# Antibody Fv design against an Enterococcus DUF4649 domain-containing protein

Target, the DUF4649 domain-containing protein from Enterococcus: MLEIHYVKNGSKETAQYEDAKAFLASQYLEVPPFQDHYLVEEARLDGTVLELPEATIGGLFHFLTTQTK

Starting Fv, numbered sequentially along the heavy and light chains: VH: QVQLVQSGAEVKETGESLNISCKVSGNSFTRYSISWVRQMPGNGLEWMGRIALRKSNTNYRPSFQGHVTISADKSTSTAYLQWRSLKASDTAMYYCARGRVSYYGESYSITPLTIWGQGTMVTVSS VL: EIVMTQSPLTLPVTPGAPASISCRSSQSQPTEGAVILLDWYLQKPGQSPQLLIYLIDLRRSGVPDRFSGSGSGTDFTLKISRVEAEDVGVYYCMQTTDLTDFGQGTRLEIK

A model of the two together, with the target as the first chain:
Amino acid sequence: MLEIHYVKNGSKETAQYEDAKAFLASQYLEVPPFQDHYLVEEARLDGTVLELPEATIGGLFHFLTTQTK
Amino acid sequence: QVQLVQSGAEVKETGESLNISCKVSGNSFTRYSISWVRQMPGNGLEWMGRIALRKSNTNYRPSFQGHVTISADKSTSTAYLQWRSLKASDTAMYYCARGRVSYYGESYSITPLTIWGQGTMVTVSS
Amino acid sequence: EIVMTQSPLTLPVTPGAPASISCRSSQSQPTEGAVILLDWYLQKPGQSPQLLIYLIDLRRSGVPDRFSGSGSGTDFTLKISRVEAEDVGVYYCMQTTDLTDFGQGTRLEIK
């Protein structure tokens, strides 16, 4: 379970994915659900808070492909 | 519908310069990278390099660094592959291919090459 | 730079038989648990390459379910459960990172 707390146009929102791969796959869409610059206030992967060097959706994408499980 | 349309076939001689193009139709040009892929006659695919279109960041396979130049023009939504001086070994089919990029800070992550151009055949006689 | 090595390089298959193509990367996973961006491309005779499978095992829209991907670490496999004539072409793997290349290709042939 990947849980993402993010900010879209000033509004706080939450999204959930079965796993990291499902989130990555969503960003491959022609019109993805998130823009790279959206602020990520917190992301949890299987209950563990991710320590993101870049706290944006683009930063989360990079983190999941390079640094963590 | 998104398409990559490449310039036409080229017949050249060793030592000549060449510029081939890849025009990208569709919106949001800056959300993508354009890669160039070489296929020599009878051979497999070789990734040459890419340009990420927001800031025109280029990355080259080391064997192509200095031999080719990859560039883009945002105003025409066109990417280019350029040779200053062609070699006979540059005879090949050249594809452009588009992949979404995910930006973070001053950098980016790449995704698969989802849309490909039709190819440009370049023939270089020695 | 990551080198992708495929085997076999030529794969003759009787129609209706299964096929299996191996792809191995020169570099182990950079961090335990990081999602590996491993993709498969198909180039049919006379055509441009096309993305077939991404993220190891996800089929692109329109790809028949007889195609399946698997693997982890440095070892990846593309399987075709029953080969059809339209499957002829060259299959390439690629790990999608900054500086990687395609595998050498596996030419699937009908025997």
């Amino acid at each position: 379970m990947l849980e993402i707390h993010y900010v879209k146009n000033g509004s706080k929102e939450t999204a959930q994915y079965e796993d990291a791969k499902a989130f990555l796959a969503s960003q491959y869409l022609e019109v993805p659900p998130f823009q790279d610059h959206y602020l990520v206030e917190e992301a949890r992967l299987d209950g563990t808070v991710l320590e993101l060097p870049e706290a944006t959706i683009g930063g989360l994408f990079h983190f999941l492909t390079t640094q963590t499980k | 519908q998104v398409q990559l349309v490449q310039s036409g076939a080229e017949v050249k001689e060793t030592g000549e310069s060449l510029n081939i193009s890849c025009k990208v139709s569709g919106n949001s040009f800056t959300r993508y990278s354009i890669s160039w892929v070489r296929q020599m006659p009878g051979n497999g695919l070789e990734w040459m390099g890419r340009i990420a279109l927001r800031k025109s960041n280029t990355n080259y396979r080391p064997s192509f660094q200095g031999h080719v130049t990859i560039s883009a023009d945002k105003s025409t939504s066109t990417a280019y592959l350029q040779w200053r001086s062609l070699k006979a070994s540059d005879t090949a089919m050249y594809y452009c291919a588009r992949g979404r990029v995910s930006y973070y800070g001053e950098s980016y992550s790449i995704t698969p090459l989802t849309i490909w151009g039709q190819g440009t055949m370049v023939t270089v006689s020695s | 730079e990551i080198v992708m090595t495929q085997s076999p390089l030529t794969l003759p298959v009787t129609p209706g038989a299964p096929a299996s193509i191996s792809c191995r990367s020169s570099q182990s996973q950079p961090t335990e648990g990081a999602v590996i961006l491993l993709d498969w491309y198909l180039q049919k005779p006379g055509q441009s390459p096309q993305l077939l499978i991404y993220l190891i095992d996800l089929r692109r829209s329109g790809v028949p379910d007889r195609f399946s991907g698997s693997g982890s670490g440095t070892d990846f496999t593309l399987k075709i459960s029953r080969v059809e004539a339209e499957d002829v072409g060259v299959y390439y793997c690629m790990q999608t990172t900054d500086l990687t290349d395609f595998g050498q290709g596996t030419r699937l042939e009908i025997k």

All structures and binding changes described here are computed predictions, not experimental observations.

## Trial 1: heavy R98K and heavy Y104I

Together, heavy R98K and Y104I were predicted to diminish binding sharply compared with the starting design. Heavy K98 kept the arginine's salt bridge to target E30. In CDR-H3, Y104 had rested against target G58 and H62 and hydrogen-bonded to the histidine. Isoleucine reached target E54 and G59 as well, but could not make that bond. Heavy R100 also traded a hydrogen bond to the target E30 backbone for a salt bridge with target D36. Losing the tyrosine's ring and hydroxyl was a plausible cause, though neither swap was tested alone. Both were dropped.

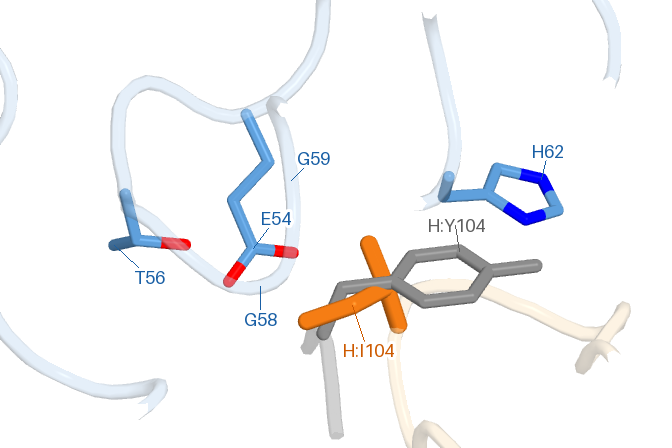
Heavy Y104I beside target E54, G58, G59 and H62, with the old side chain in gray, the new one in orange and target residues in blue. Here and below, any dashes link polar atoms that lie close in one sampled model; the description keeps to bonds found in a majority of the models.

## Trial 2: heavy V101D

Heavy V101D was predicted to diminish binding and was discarded. Both valine and aspartate only grazed target D36, but neighboring contacts suffered. Heavy S102 lost its hold on target D36 and F61, and heavy Y32 lost its hydrogen bond to target E30. New contacts from heavy R100 and Y104 evidently did not compensate. A negative charge near this acidic part of the target may have unsettled the loop.

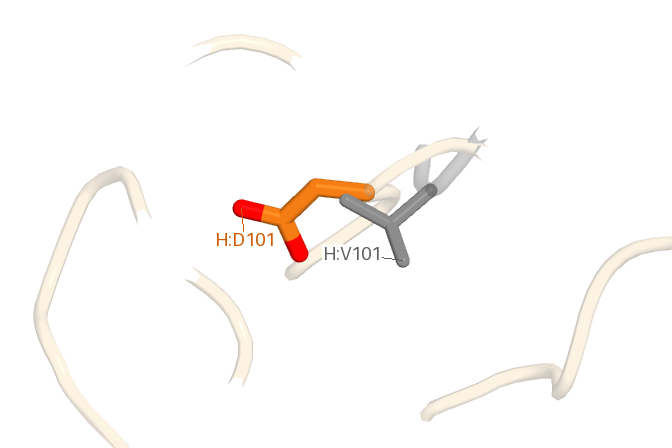
Heavy V101D, with no target residue close enough to be drawn.

## Trial 3: heavy S102I

A boost in binding was predicted for heavy S102I. The serine had hydrogen-bonded to target D36 and touched target F61. Isoleucine gave up the bond and lay against both residues. Covering the phenylalanine ring with a larger nonpolar side chain was probably worth more than a hydrogen bond that water could also supply. This became the best design so far.

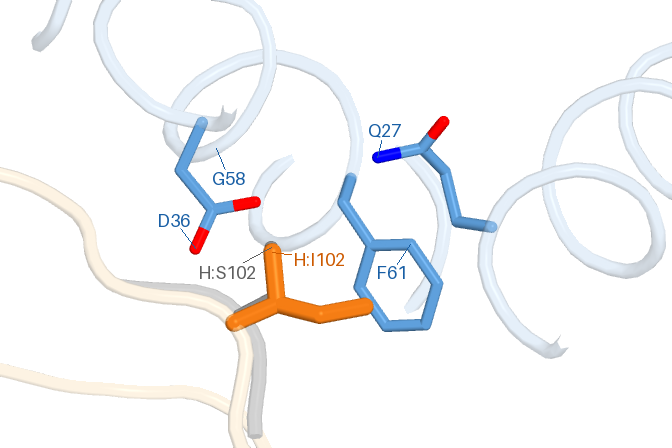
Heavy S102I among target Q27, D36, G58 and F61.

## Trial 4: heavy I110P and light T31N

Adding heavy I110P and light T31N was predicted to boost binding further. In CDR-L1, asparagine kept the threonine's hydrogen bond to the target T66 backbone and fitted more closely against that residue. Heavy position 110 had no lasting contact with the target before or after, although proline may have stiffened CDR-H3 in a useful shape. Either swap could have been responsible, and both were carried forward.

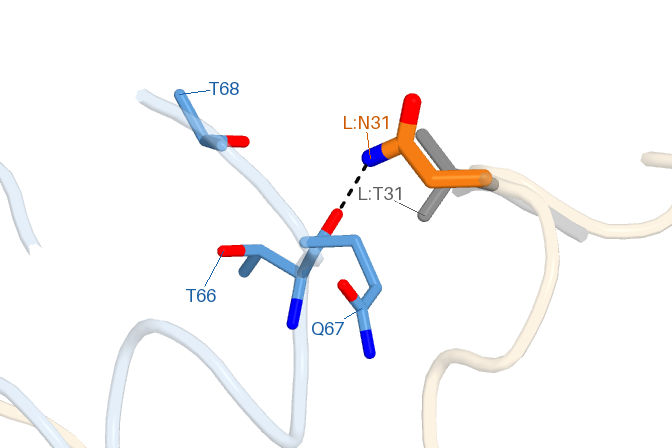
Light T31N beside target T66, Q67 and T68.

## Trial 5: heavy G105D and light L55S

Predicted binding was greatly diminished by heavy G105D with light L55S. In CDR-L2, L55 had covered a patch of target helix made of K21, L24, A25 and Y28, which the small, polar serine hardly reached. Light L37 also lost contact with target T65. Meanwhile, heavy D105 put a negative charge close to target E54. Lost nonpolar contact and charge repulsion were both credible explanations, and the pair was not kept.

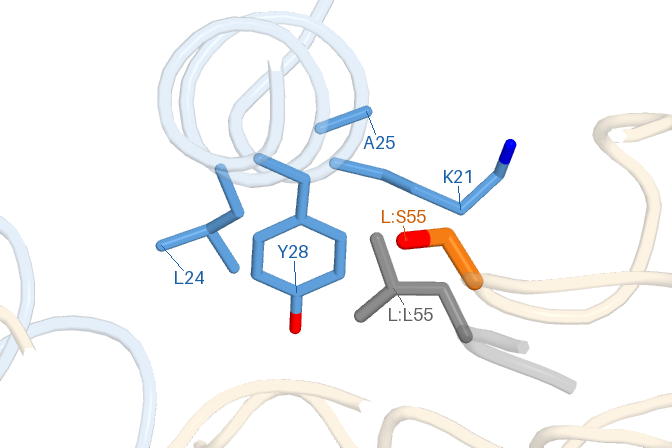
Light L55S facing target K21, L24, A25 and Y28.

## Trial 6: light G33L and light L55I

Light G33L and L55I left predicted binding about the same. Light I55 stayed against target K21 and Y28 but drew away from L24 and A25. Light L33 reached target F63, and the rest of CDR-L1 gained contacts with target A20 and Q67 while light A34 left target T66. Position 55 seemed to tolerate another bulky nonpolar residue, unless gains in CDR-L1 masked a cost. Neither swap was retained.

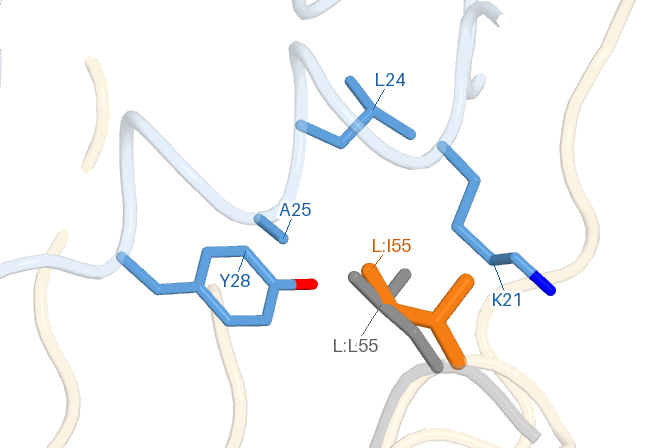
Light L55I facing target K21, L24, A25 and Y28.

## Trial 7: heavy R98A and heavy Y103L

No clear change in binding was predicted for heavy R98A with Y103L. In the best design so far, heavy R98 was no longer holding the target consistently, so alanine had little to lose. Heavy L103 kept the backbone hydrogen bond to target D36, which needs no particular side chain, and also leaned against that residue. Heavy R31 and R100 lost contacts with target E30, P32 and D36 at no evident net cost. The swaps were set aside.

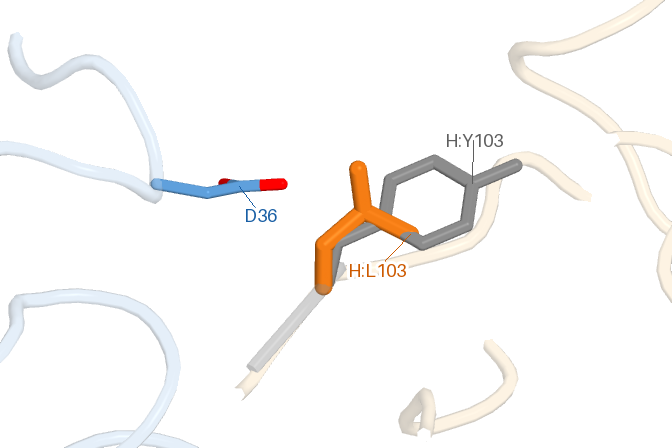
Heavy Y103L next to target D36.

## Trial 8: light G33F

On its own, light G33F was predicted to make little difference to binding. Where glycine had only brushed target L64 and Q67, phenylalanine settled against a largely nonpolar patch of target L45, T48, L50 and F63. Light P30 and V35 gained contacts too, while light A34 left target T66 and heavy R31 lost its bond to the target E30 backbone. Rearranging the loop may have cost as much as the ring gained, and the glycine stayed.

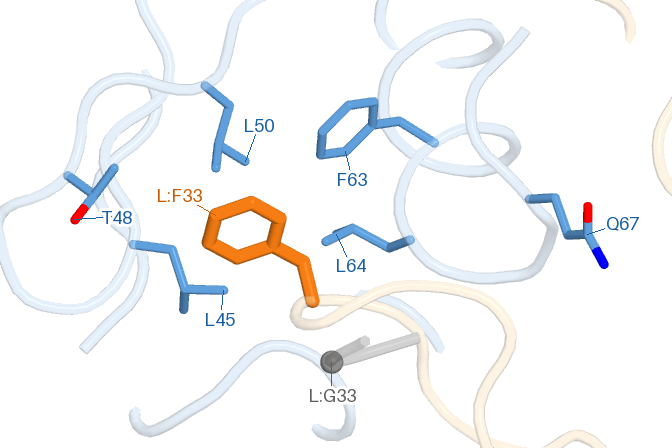
Light G33F with target L45, T48, L50, F63, L64 and Q67.

## Trial 9: heavy T111G and light P30L

The combination of heavy T111G and light P30L was predicted to boost binding. Glycine gave up most of the threonine's contact with target Y28, and light position 30 made no persistent target contact as either residue. The gains lay nearby: the heavy P110 backbone hydrogen-bonded to target Y28, heavy R100 shifted from target P32 onto Y28, and heavy R98 regained its salt bridge with target E30. Glycine may have let CDR-H3 settle around the tyrosine, but a contribution from light L30 could not be excluded. Both swaps joined the best design so far.

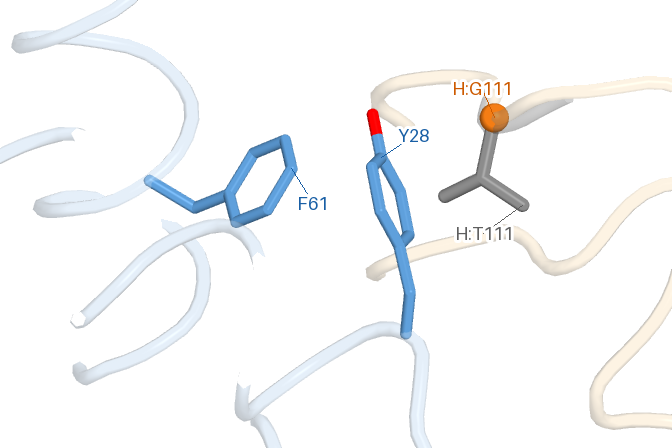
Heavy T111G near target Y28 and F61.

## Trial 10: heavy Y103F and light G33F

Binding was predicted to hold roughly steady with heavy Y103F and light G33F. Heavy F103 preserved the backbone bond to target D36 and added side-chain contact there. Light F33 again found target L45, T48, L50 and F63, and light Q27 and L30 engaged the target's tail around Q67 and T68. Possibly offsetting this, heavy R98, heavy P110 and light E32 lost their polar links to target E30, Y28 and T68, respectively. Neither swap was adopted.

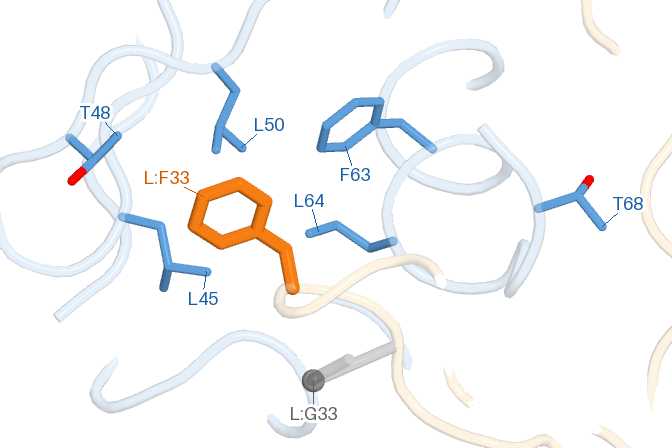
Light G33F with target L45, T48, L50, F63, L64 and T68.

## Trial 11: heavy G105S

Heavy G105S had no appreciable effect on predicted binding. The serine made a backbone hydrogen bond to target E54, which glycine had merely skimmed. However, heavy Y32 and R98 let go of target E30, and light E32 lost its bond to target T68. A small neutral residue appeared acceptable here but offered no net gain, so it was not kept.

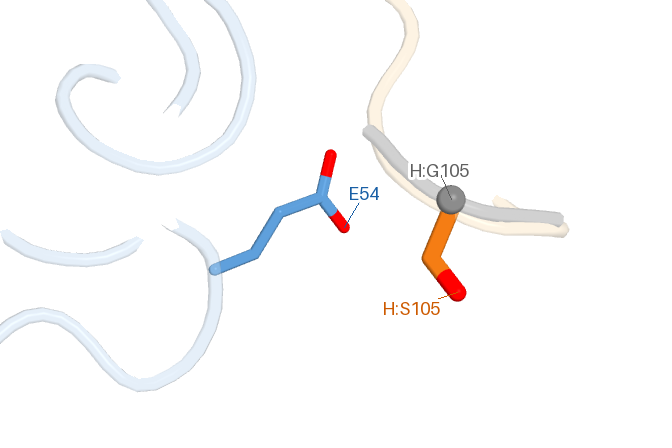
Heavy G105S beside target E54.

## Trial 12: heavy Y103E and heavy S107G

Swapping in heavy Y103E and S107G was predicted neither to boost nor to diminish binding noticeably. Heavy E103 retained the backbone bond to target D36 despite bringing a like charge close to it, perhaps because the flexible side chain could stay solvated. Heavy position 107 made no sustained target contact either way. Together with the leucine and phenylalanine variants, this suggested that position 103 acted mainly through its backbone. The best design so far was unchanged.

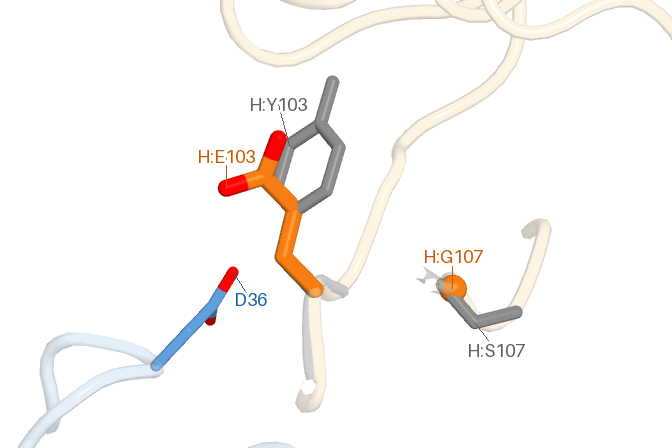
Heavy Y103E and S107G, with target D36.

## Trial 13: light N31R and light L58Y

With light N31R and L58Y, predicted binding stayed at much the same level. Light R31 exchanged the asparagine's hydrogen bond to target T66 for a backbone-to-backbone bond with target Q67, and stretched along T68 and K69. Light Y58 reached target K21 and A25. At the same time, light E32, A34 and L55 lost contacts with target T68, T66 and K21, respectively. The larger side chains seemed to redistribute contact without improving it, and both were left out.

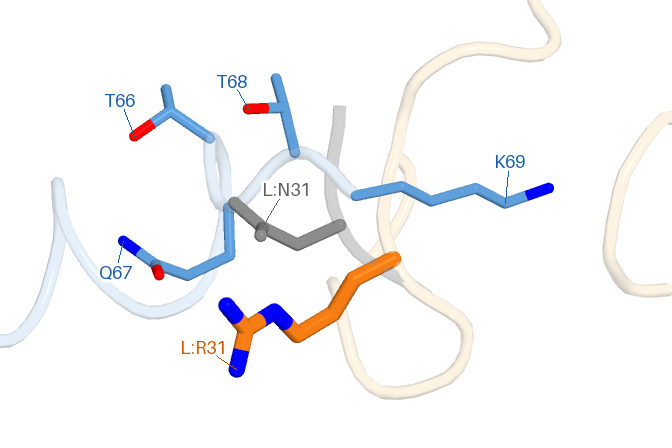
Light N31R alongside target T66, Q67, T68 and K69.

## Trial 14: heavy S56L

The prediction for heavy S56L was essentially unchanged binding. Neither serine nor leucine at this CDR-H2 position engaged the target, which probably explained the result. The salt bridge between heavy R98 and target E30 disappeared again without an apparent penalty. The swap was not carried forward.

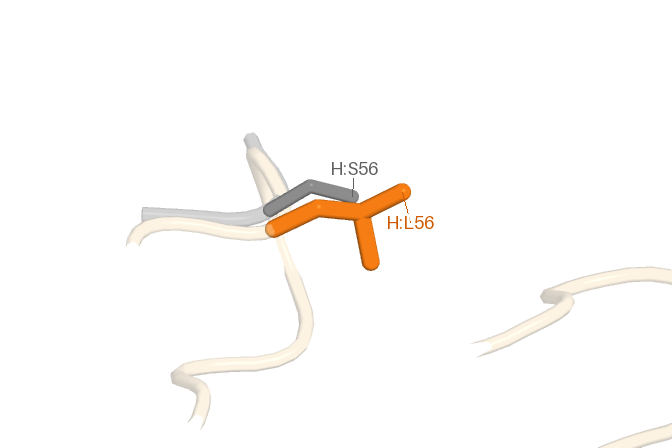
Heavy S56L, with no target residue near enough to be shown.

## Trial 15: heavy Y104L and light V35L

Heavy Y104L with light V35L was predicted to diminish binding substantially. Heavy L104 lay against target E54, G58 and H62 but lacked the tyrosine's hydrogen bond to H62. Light L35 kept its backbone bond to target L64 and its contact with target L24, while moving from K21 to A20. Light L55 gained a backbone bond to target K21. As in trial 1, a large predicted loss accompanied an aliphatic residue at heavy 104. That pointed to the tyrosine, although a second swap was present each time. Both swaps were dropped.

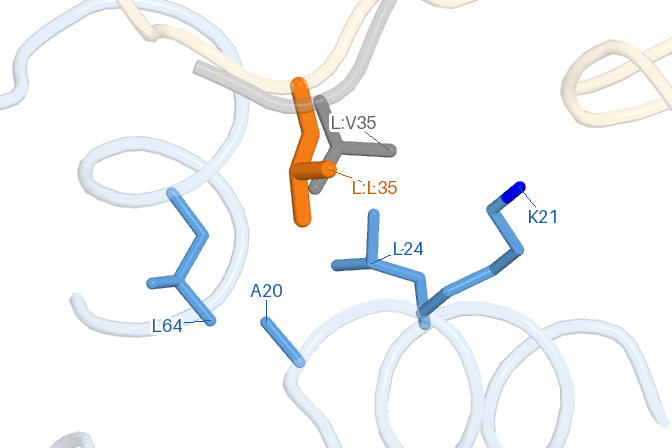
Light V35L among target A20, K21, L24 and L64.

## The final design

The best design overall came from trial 9. It carried heavy S102I, I110P and T111G with light P30L and T31N, and was predicted to bind far more strongly than the starting design, with a confidently modelled interface.

Final sequence: VH: QVQLVQSGAEVKETGESLNISCKVSGNSFTRYSISWVRQMPGNGLEWMGRIALRKSNTNYRPSFQGHVTISADKSTSTAYLQWRSLKASDTAMYYCARGRVIYYGESYSPGPLTIWGQGTMVTVSS VL: EIVMTQSPLTLPVTPGAPASISCRSSQSQLNEGAVILLDWYLQKPGQSPQLLIYLIDLRRSGVPDRFSGSGSGTDFTLKISRVEAEDVGVYYCMQTTDLTDFGQGTRLEIK

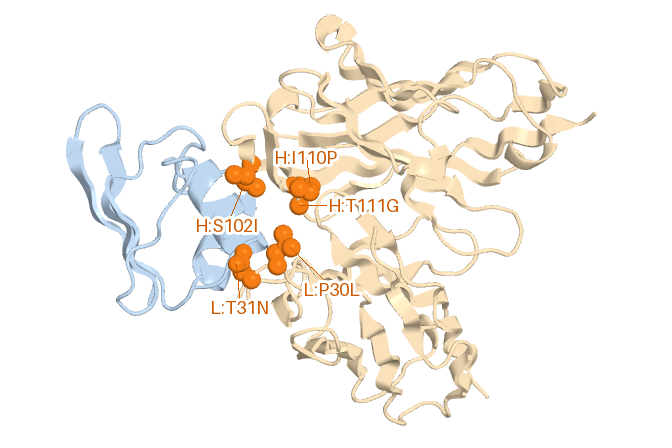
The final complex, with the target in pale blue, the binder in pale orange and side chains that differ from the start as orange spheres.

## What this target wants from a binder

The predictions favored a CDR-H3 that fitted closely around target Y28, F61 and H62. Isoleucine at heavy 102, lying against target F61 and finally Y28 as well, was the only gain traced to a single swap. Tyrosine at heavy 104 appeared to suit target G58 and H62, offering both a flat ring and a hydrogen bond. Heavy P110, G111 and P112 formed the favored stretch beside target Y28, while heavy Y32, R98 and R100 supplied polar partners for target E30 and D36. The R98 salt bridge came and went with little apparent consequence, and heavy 103 accepted varied side chains.

On the light chain, the favored design kept a bulky nonpolar residue at 55 against the target helix from K21 to Y28, with Y54 beside target Y28 and D57 paired with target K21. Light V35 and N31 hydrogen-bonded to the backbone of target L64 and T66, respectively.

The predictions argued against aspartate at heavy 101. Less certainly, because these swaps came in pairs, they also argued against aliphatic residues at heavy 104, aspartate at heavy 105 and serine at light 55. Extra bulk at light 31, 33 or 58 reached more target surface without a predicted benefit.